# Fitting a nanobody to a bacterial mRNA interferase

A phenylalanine sits one residue from the end of our target, a bacterial mRNA interferase, and the starting nanobody surrounds its ring with aromatic and aliphatic side chains.

Target: MELNRGDIVIVNLYPKKGDEVGKIRPAVIISGNDENSILDTVILLPFSTDLLDDMFPYRLRIEKRDNLKENSDILINQIRTLSKTRIKEKIAKLSNEEYDLVIQALCKNFQ

Starting nanobody: QVQLQESGGGLVQPGGSLRLSCAASGFTSGIFFMYWVRQAPGEGREWVSVIMWNDKLPYYADSVKGRFTIARDNVKNTLYLLMDSLKSDDTAVYYCAAIDISTDGGGYRIHWGQGTQVTVSS

The two are predicted to dock like this:
Amino acid sequence: MELNRGDIVIVNLYPKKGDEVGKIRPAVIISGNDENSILDTVILLPFSTDLLDDMFPYRLRIEKRDNLKENSDILINQIRTLSKTRIKEKIAKLSNEEYDLVIQALCKNFQ
Amino acid sequence: QVQLQESGGGLVQPGGSLRLSCAASGFTSGIFFMYWVRQAPGEGREWVSVIMWNDKLPYYADSVKGRFTIARDNVKNTLYLLMDSLKSDDTAVYYCAAIDISTDGGGYRIHWGQGTQVTVSS
């Protein structure tokens, strides 16, 4: 499966423990295309359908699209490196503008 | 461990140019981007520019777009910030930083350089 930055995918986040987001859920790939083609892992941010307004830069709201059936928040503060074997399918994609906002949110969280 | 060492700061006139360097060592496979952050006297930190480590994809804060360029030299393992058309508002300590995202269940870690002073003054 070819994985590109901004792809929205279904991922298996087991076996994380504690209060971290686990389970099977949507996530967006933020790692670059060159890295994604070479490494066994990708870097991604999980989604939540438990929407919280006005949470930028900790969350970024995106609207449903394609096979992403629910409006979702991207959980900026839950960045993970994950094996490609945990990625089930591609279901949608961020626009370039939305991807840029994700990177801006990450930068604001890490300043 | 990841170590970052900045250089290239100094005093420059408005409209001038500087090149900051950040020599990097000790990277692990978990790091996905490096970035520059600045802090003006009496102010909070402000991210300036970021580059994805492996993909070399640059991003810039609105305050510096079109004037600053982030670049990476993989042979020297060095991050650069090329600053053109400098203004007094660019006066700050500039820090190089890197995000190290662990695959060992430890989350992420931010590594910081010591900072280098940039002063834009007539």

That phenylalanine is target F110. Numbering runs sequentially along each chain, without an antibody scheme. All structures and binding changes here are computed, with nothing measured in a lab. Each candidate mutates the template, meaning the best nanobody so far.

## Y59M

Q: Y59 in CDR2 touches target Y99, D100 and I103, hydrogen-bonding to D100. What does Y59M do to target engagement?

A: Engagement is predicted to be much weaker. Methionine still touches D100 and I103 but loses Y99 and the hydrogen bond, and binder N54 loses its bond to target E35. A flexible chain probably covers this helix less well than a ring.

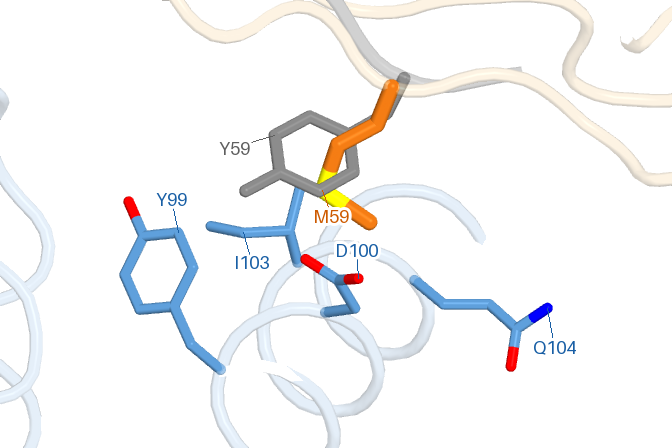
Y59M beside target Y99, D100 and I103, with the old side chain gray, the new one orange and target residues blue. Each close-up shows one of several predicted models, with close polar atoms joined by dashes; the text goes by what most predictions agree on, which may be fewer bonds.

## V50Y, L57P and Y59K

Q: In CDR2, V50 touches target C107, L57 touches R5, and Y59 meets Y99, D100 and I103. How does a candidate with V50Y, L57P and Y59K compare with the template?

A: It probably underperforms by a wide margin. No reliable pose emerges, so crowding, backbone strain from proline and the lost ring all remain possible causes.

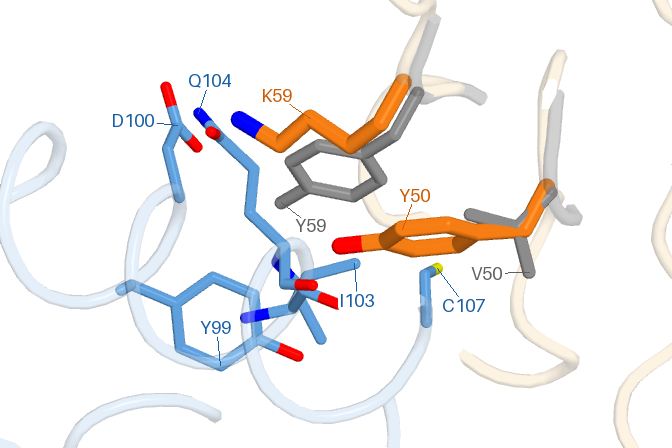
V50Y and Y59K overlaid on the template's pose, near target Y99, D100, I103 and C107.

## I110V

Q: Binder I110 in CDR3 rests against target F110. Can the I110V variant out-bind the template?

A: No, it is predicted to fall short. Valine, one carbon smaller, keeps no consistent target contact and seems too short to reach the ring.

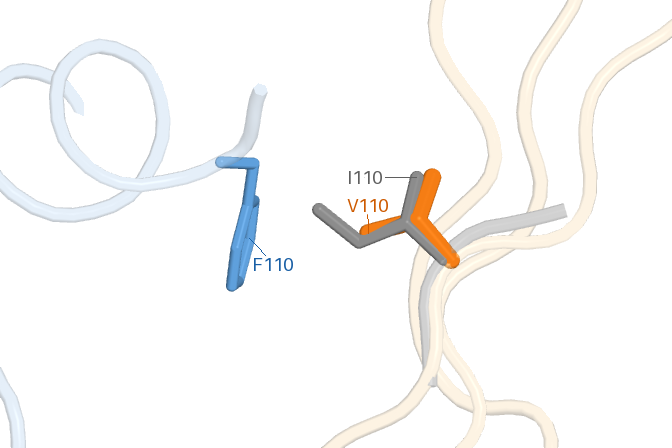
Binder I110V beside target F110.

## F32K, T103Y and Y108N

Q: F32 in CDR1 touches target I30, I43 and I79, while in CDR3, T103 meets T81 and Y108 meets F110. Would F32K, T103Y and Y108N help or hurt?

A: Neither, really, in the prediction. K32 forms a salt bridge with target E35 and retains I43, while Y103 spreads over T41, T81 and L82. N108 only grazes the target, and binder F33 loses its contacts. Gains and losses may cancel, and the template stays.

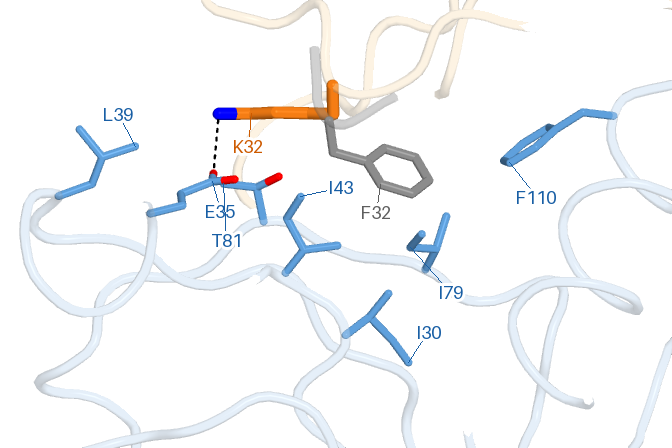
F32K among target I30, E35, I43 and I79.

## V50Y and Y108V

Q: Binder V50 lies against target C107, and Y108 against target F110. What happens to engagement with V50Y and Y108V?

A: It is expected to weaken greatly, and no dependable pose is found. Both candidates carrying V50Y share this fate, suggesting that tyrosine is too bulky here, though neither isolates it.

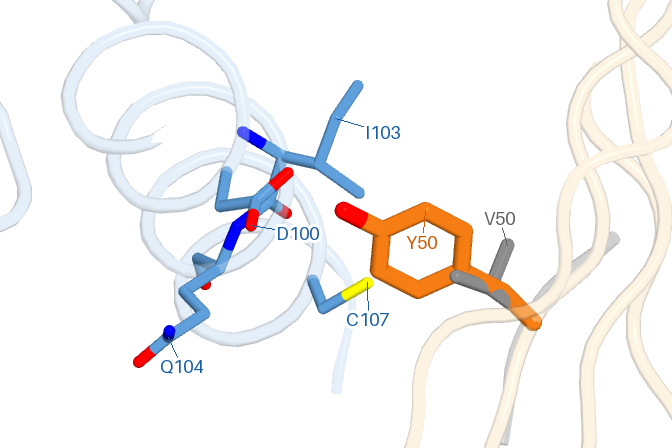
V50Y overlaid on the template's pose, near target I103, Q104 and C107.

## I99L

Q: I99 in CDR3 also contacts target F110. How does I99L measure up to the template?

A: It probably outperforms it, and becomes the new template. Leucine keeps the F110 contact, while binder F33 loses its own. Moving the side chain's branch outward may suit the ring better, but the contacts alone do not explain the gain.

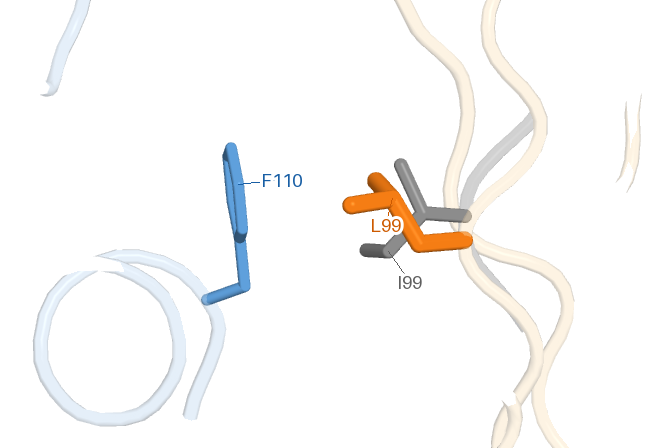
I99L beside target F110.

## V50L, N54Y and D55S

Q: In CDR2, V50 touches target C107, N54 hydrogen-bonds to E35, and D55 touches G32 and forms a salt bridge with R5. Can a candidate with V50L, N54Y and D55S out-bind the template?

A: No, its predicted binding falls far short. L50 adds target I103 and Y54 still touches E35, but S55 merely brushes D34. The salt bridge and the hydrogen bonds to target E35 and D100 disappear, perhaps too much to surrender at once.

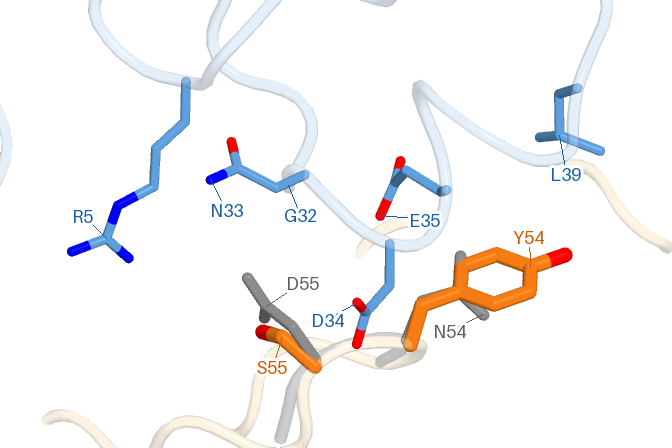
D55S and N54Y near target R5, G32, D34 and E35.

## I110M

Q: Binder I110 leans on target F110. Would I110M help or hurt the interaction?

A: Hurt, according to the prediction. Methionine still reaches the ring, but binder W47 loses its packing with target Q111, and Y59 its bond to target D100, despite new hydrogen bonds elsewhere. The longer chain may shift how the nanobody sits.

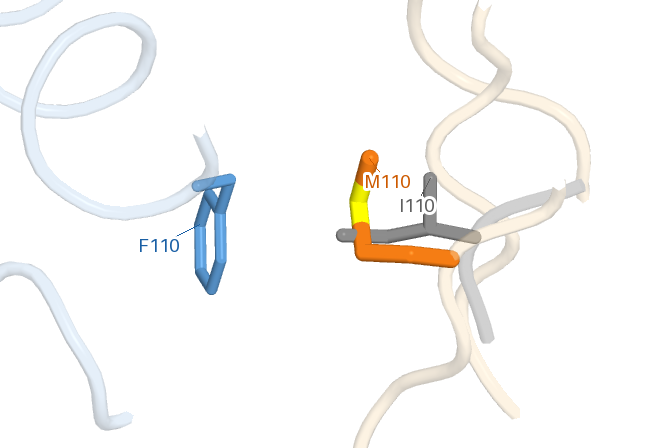
Binder I110M beside target F110.

## Y108N

Q: Binder Y108 now spans target I79 and F110. What does Y108N alone mean for engagement?

A: Predicted engagement is weaker. Asparagine scarcely reaches either residue, and a small polar amide is probably a poor cover for this hydrophobic patch.

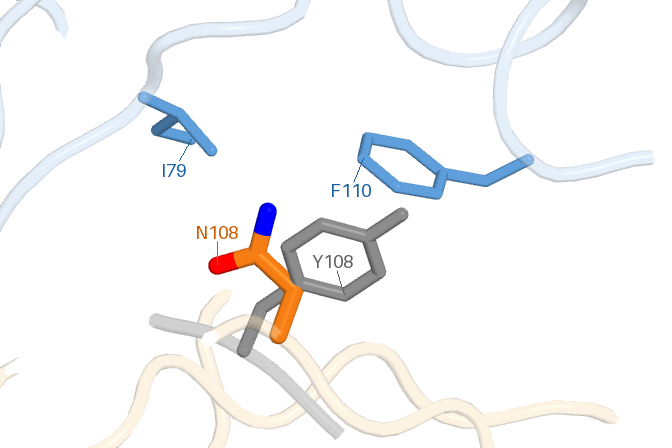
Y108N beside target I79 and F110.

## N54F

Q: N54 in CDR2 touches and hydrogen-bonds to target E35. How does N54F fare against the template?

A: It probably matches it, and is not kept. Phenylalanine rests on E35 without the hydrogen bond, so the ring's packing may offset that loss.

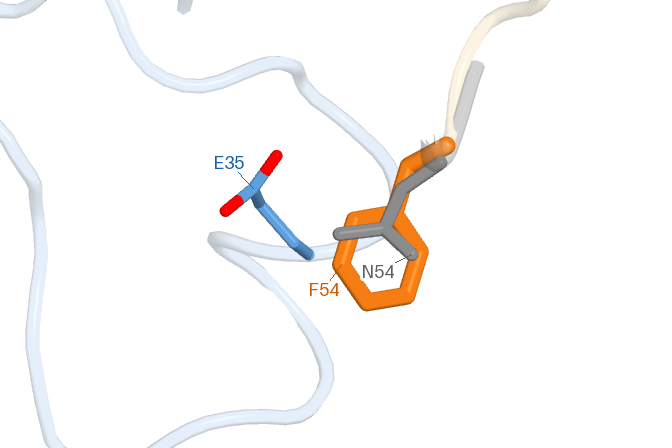
N54F beside target E35.

## F32M and Y108F

Q: Binder F32 covers target I30, I43 and I79, and Y108 covers target I79 and F110. Can F32M with Y108F out-bind the template?

A: No, it is expected to fall short. M32 retains the same partners, but F108 loses I79, and binder Y59 loses its bond to target D100. Either mutation could be responsible.

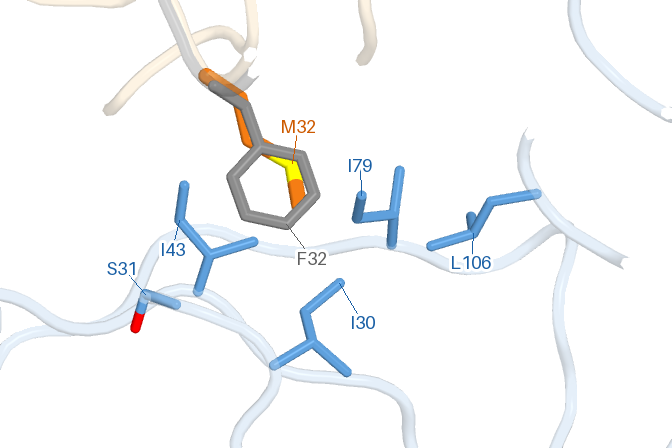
F32M among target I30, I43 and I79.

## F33Y

Q: F33 in CDR1 touches target L106. Would F33Y help or hurt?

A: It is predicted to hurt. Y33 holds no stable contact, and binder F32 loses target I79. The added hydroxyl may be unwelcome in these nonpolar surroundings.

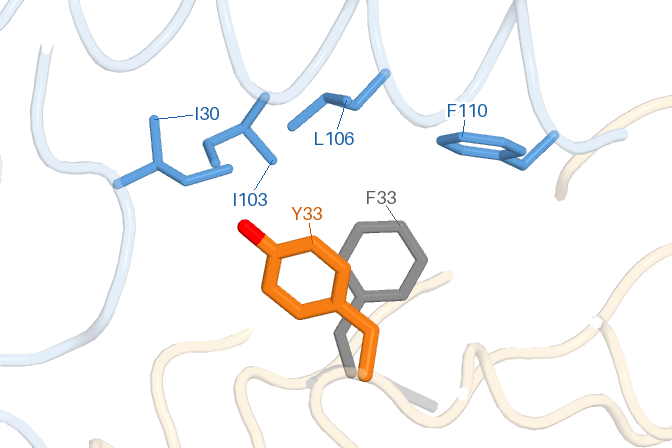
F33Y near target I30, I103, L106 and F110.

## Y35D

Q: Y35 in CDR1 lies against target F110 and hydrogen-bonds to its backbone. How does Y35D change engagement?

A: Modelled engagement drops sharply, leaving no trustworthy pose. Aspartate is short and charged, and probably replaces neither tyrosine's ring nor its far-reaching hydroxyl.

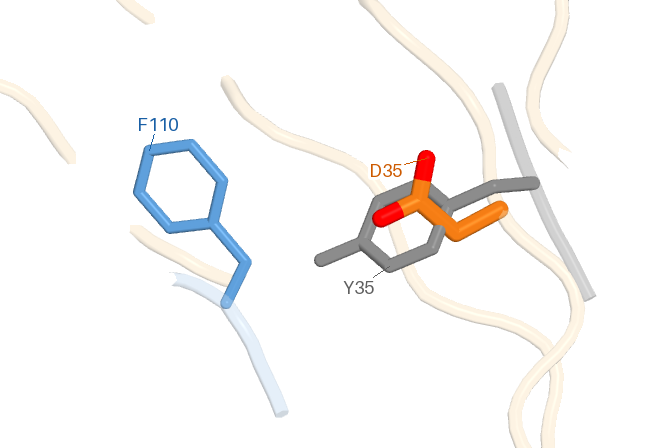
Y35D beside target F110.

## M52Q, N54F and D104E

Q: In CDR2, M52 touches target I103 and N54 bonds to E35, while D104 in CDR3 has no regular partner. How do M52Q, N54F and D104E together compare with the template?

A: They probably outperform it, and all three carry forward. Q52 hydrogen-bonds to target Y99 and the I30 backbone, F54 covers D34, E35, I38 and L39, and E104 remains unengaged. Binder D55 trades its salt bridge for bonds to the target backbone, and Y59 lets go of target D100. Since N54F alone ties, Q52 may help seat the ring, but no candidate isolates that effect.

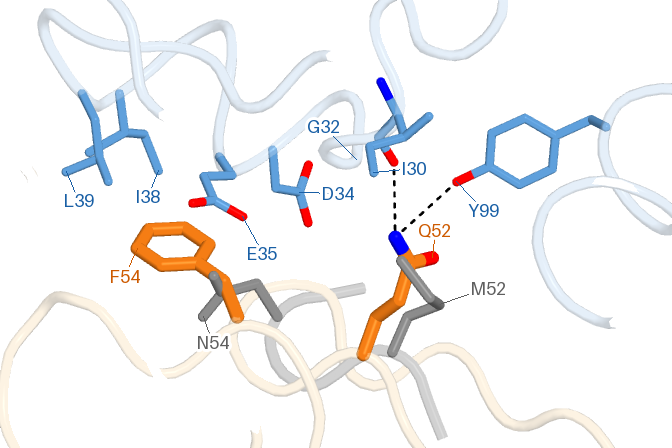
N54F and M52Q near target I30, E35, I38, L39 and Y99.

## I110V on the current template

Q: Binder I110 still contacts target F110. Can the I110V variant out-bind this template?

A: No, the prediction is a tie, so isoleucine stays. Valine only skims the ring, while binder I101 gains target T81. The revised interface may better tolerate the shorter side chain.

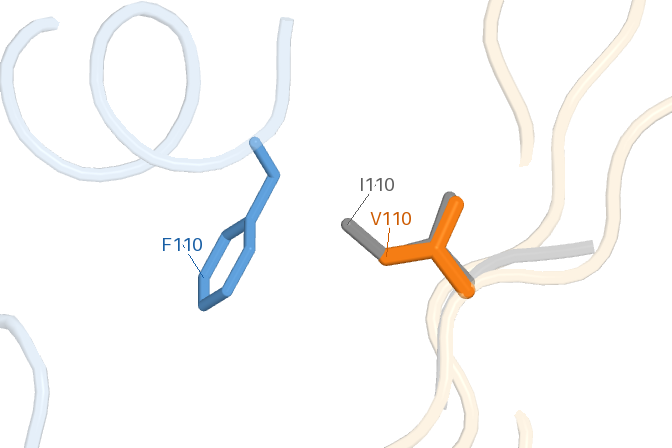
Binder I110V next to target F110.

## F32K and T103I

Q: Binder F32 touches target I30, S31, I43 and I79, while T103 just grazes target T81. Would F32K and T103I help or hurt?

A: They are predicted to help, and both are kept. K32 forms a salt bridge with target E35, its long stem allowing continued contact with I43. Binder I103 settles against target T81, and binder E104 gains a backbone-to-backbone hydrogen bond there. Charge pairing and closer CDR3 packing may both contribute. The earlier tie involving F32K includes Y108N, unfavorable when tried alone, which may mask a benefit.

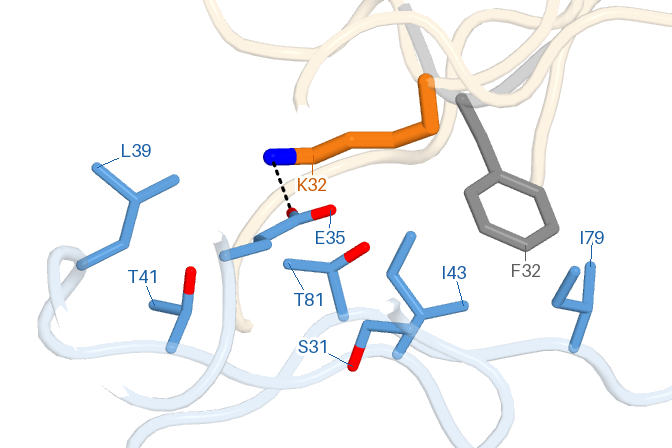
F32K among target E35, L39, I43 and I79.

## What this target wants

The best design combines F32K, M52Q, N54F, I99L, T103I and D104E. It is predicted to bind far better than the start, with a confidently modelled interface.

Final nanobody: QVQLQESGGGLVQPGGSLRLSCAASGFTSGIKFMYWVRQAPGEGREWVSVIQWFDKLPYYADSVKGRFTIARDNVKNTLYLLMDSLKSDDTAVYYCAALDISIEGGGYRIHWGQGTQVTVSS

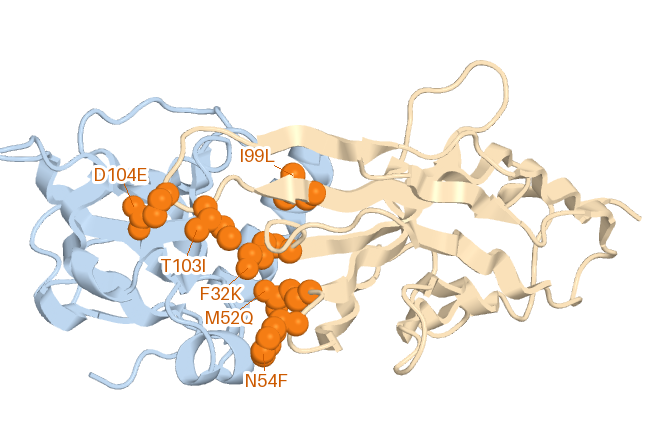
The final complex, with the target pale blue, the binder pale orange and side chains changed from the start as orange spheres.

The predictions favor a hydrophobic enclosure for target F110: tyrosines at binder positions 35 and 108, leucine at 99 and isoleucine at 110, where valine is tolerated in only one background. Nearby, binder W47 and a compact V50 meet target C107, and framework R45 and W47 hold target Q111.

Around target E35, they favor mixed chemistry: lysine at binder position 32 for a salt bridge, glutamine at 52 and aspartate at 55 for bonds to the target backbone, and phenylalanine at 54 over target I38 and L39. Binder Y59 covers target Y99 and I103. In CDR3, I103 meets target T81, and E104 ends up in a salt bridge with target R86. Several of these residues arrive together, so their individual worth is uncertain.

The predictions argue against small polar residues at binder positions 35 and 108, methionine at 59 or 110, tyrosine at 33 and, less certainly, extra bulk at 50.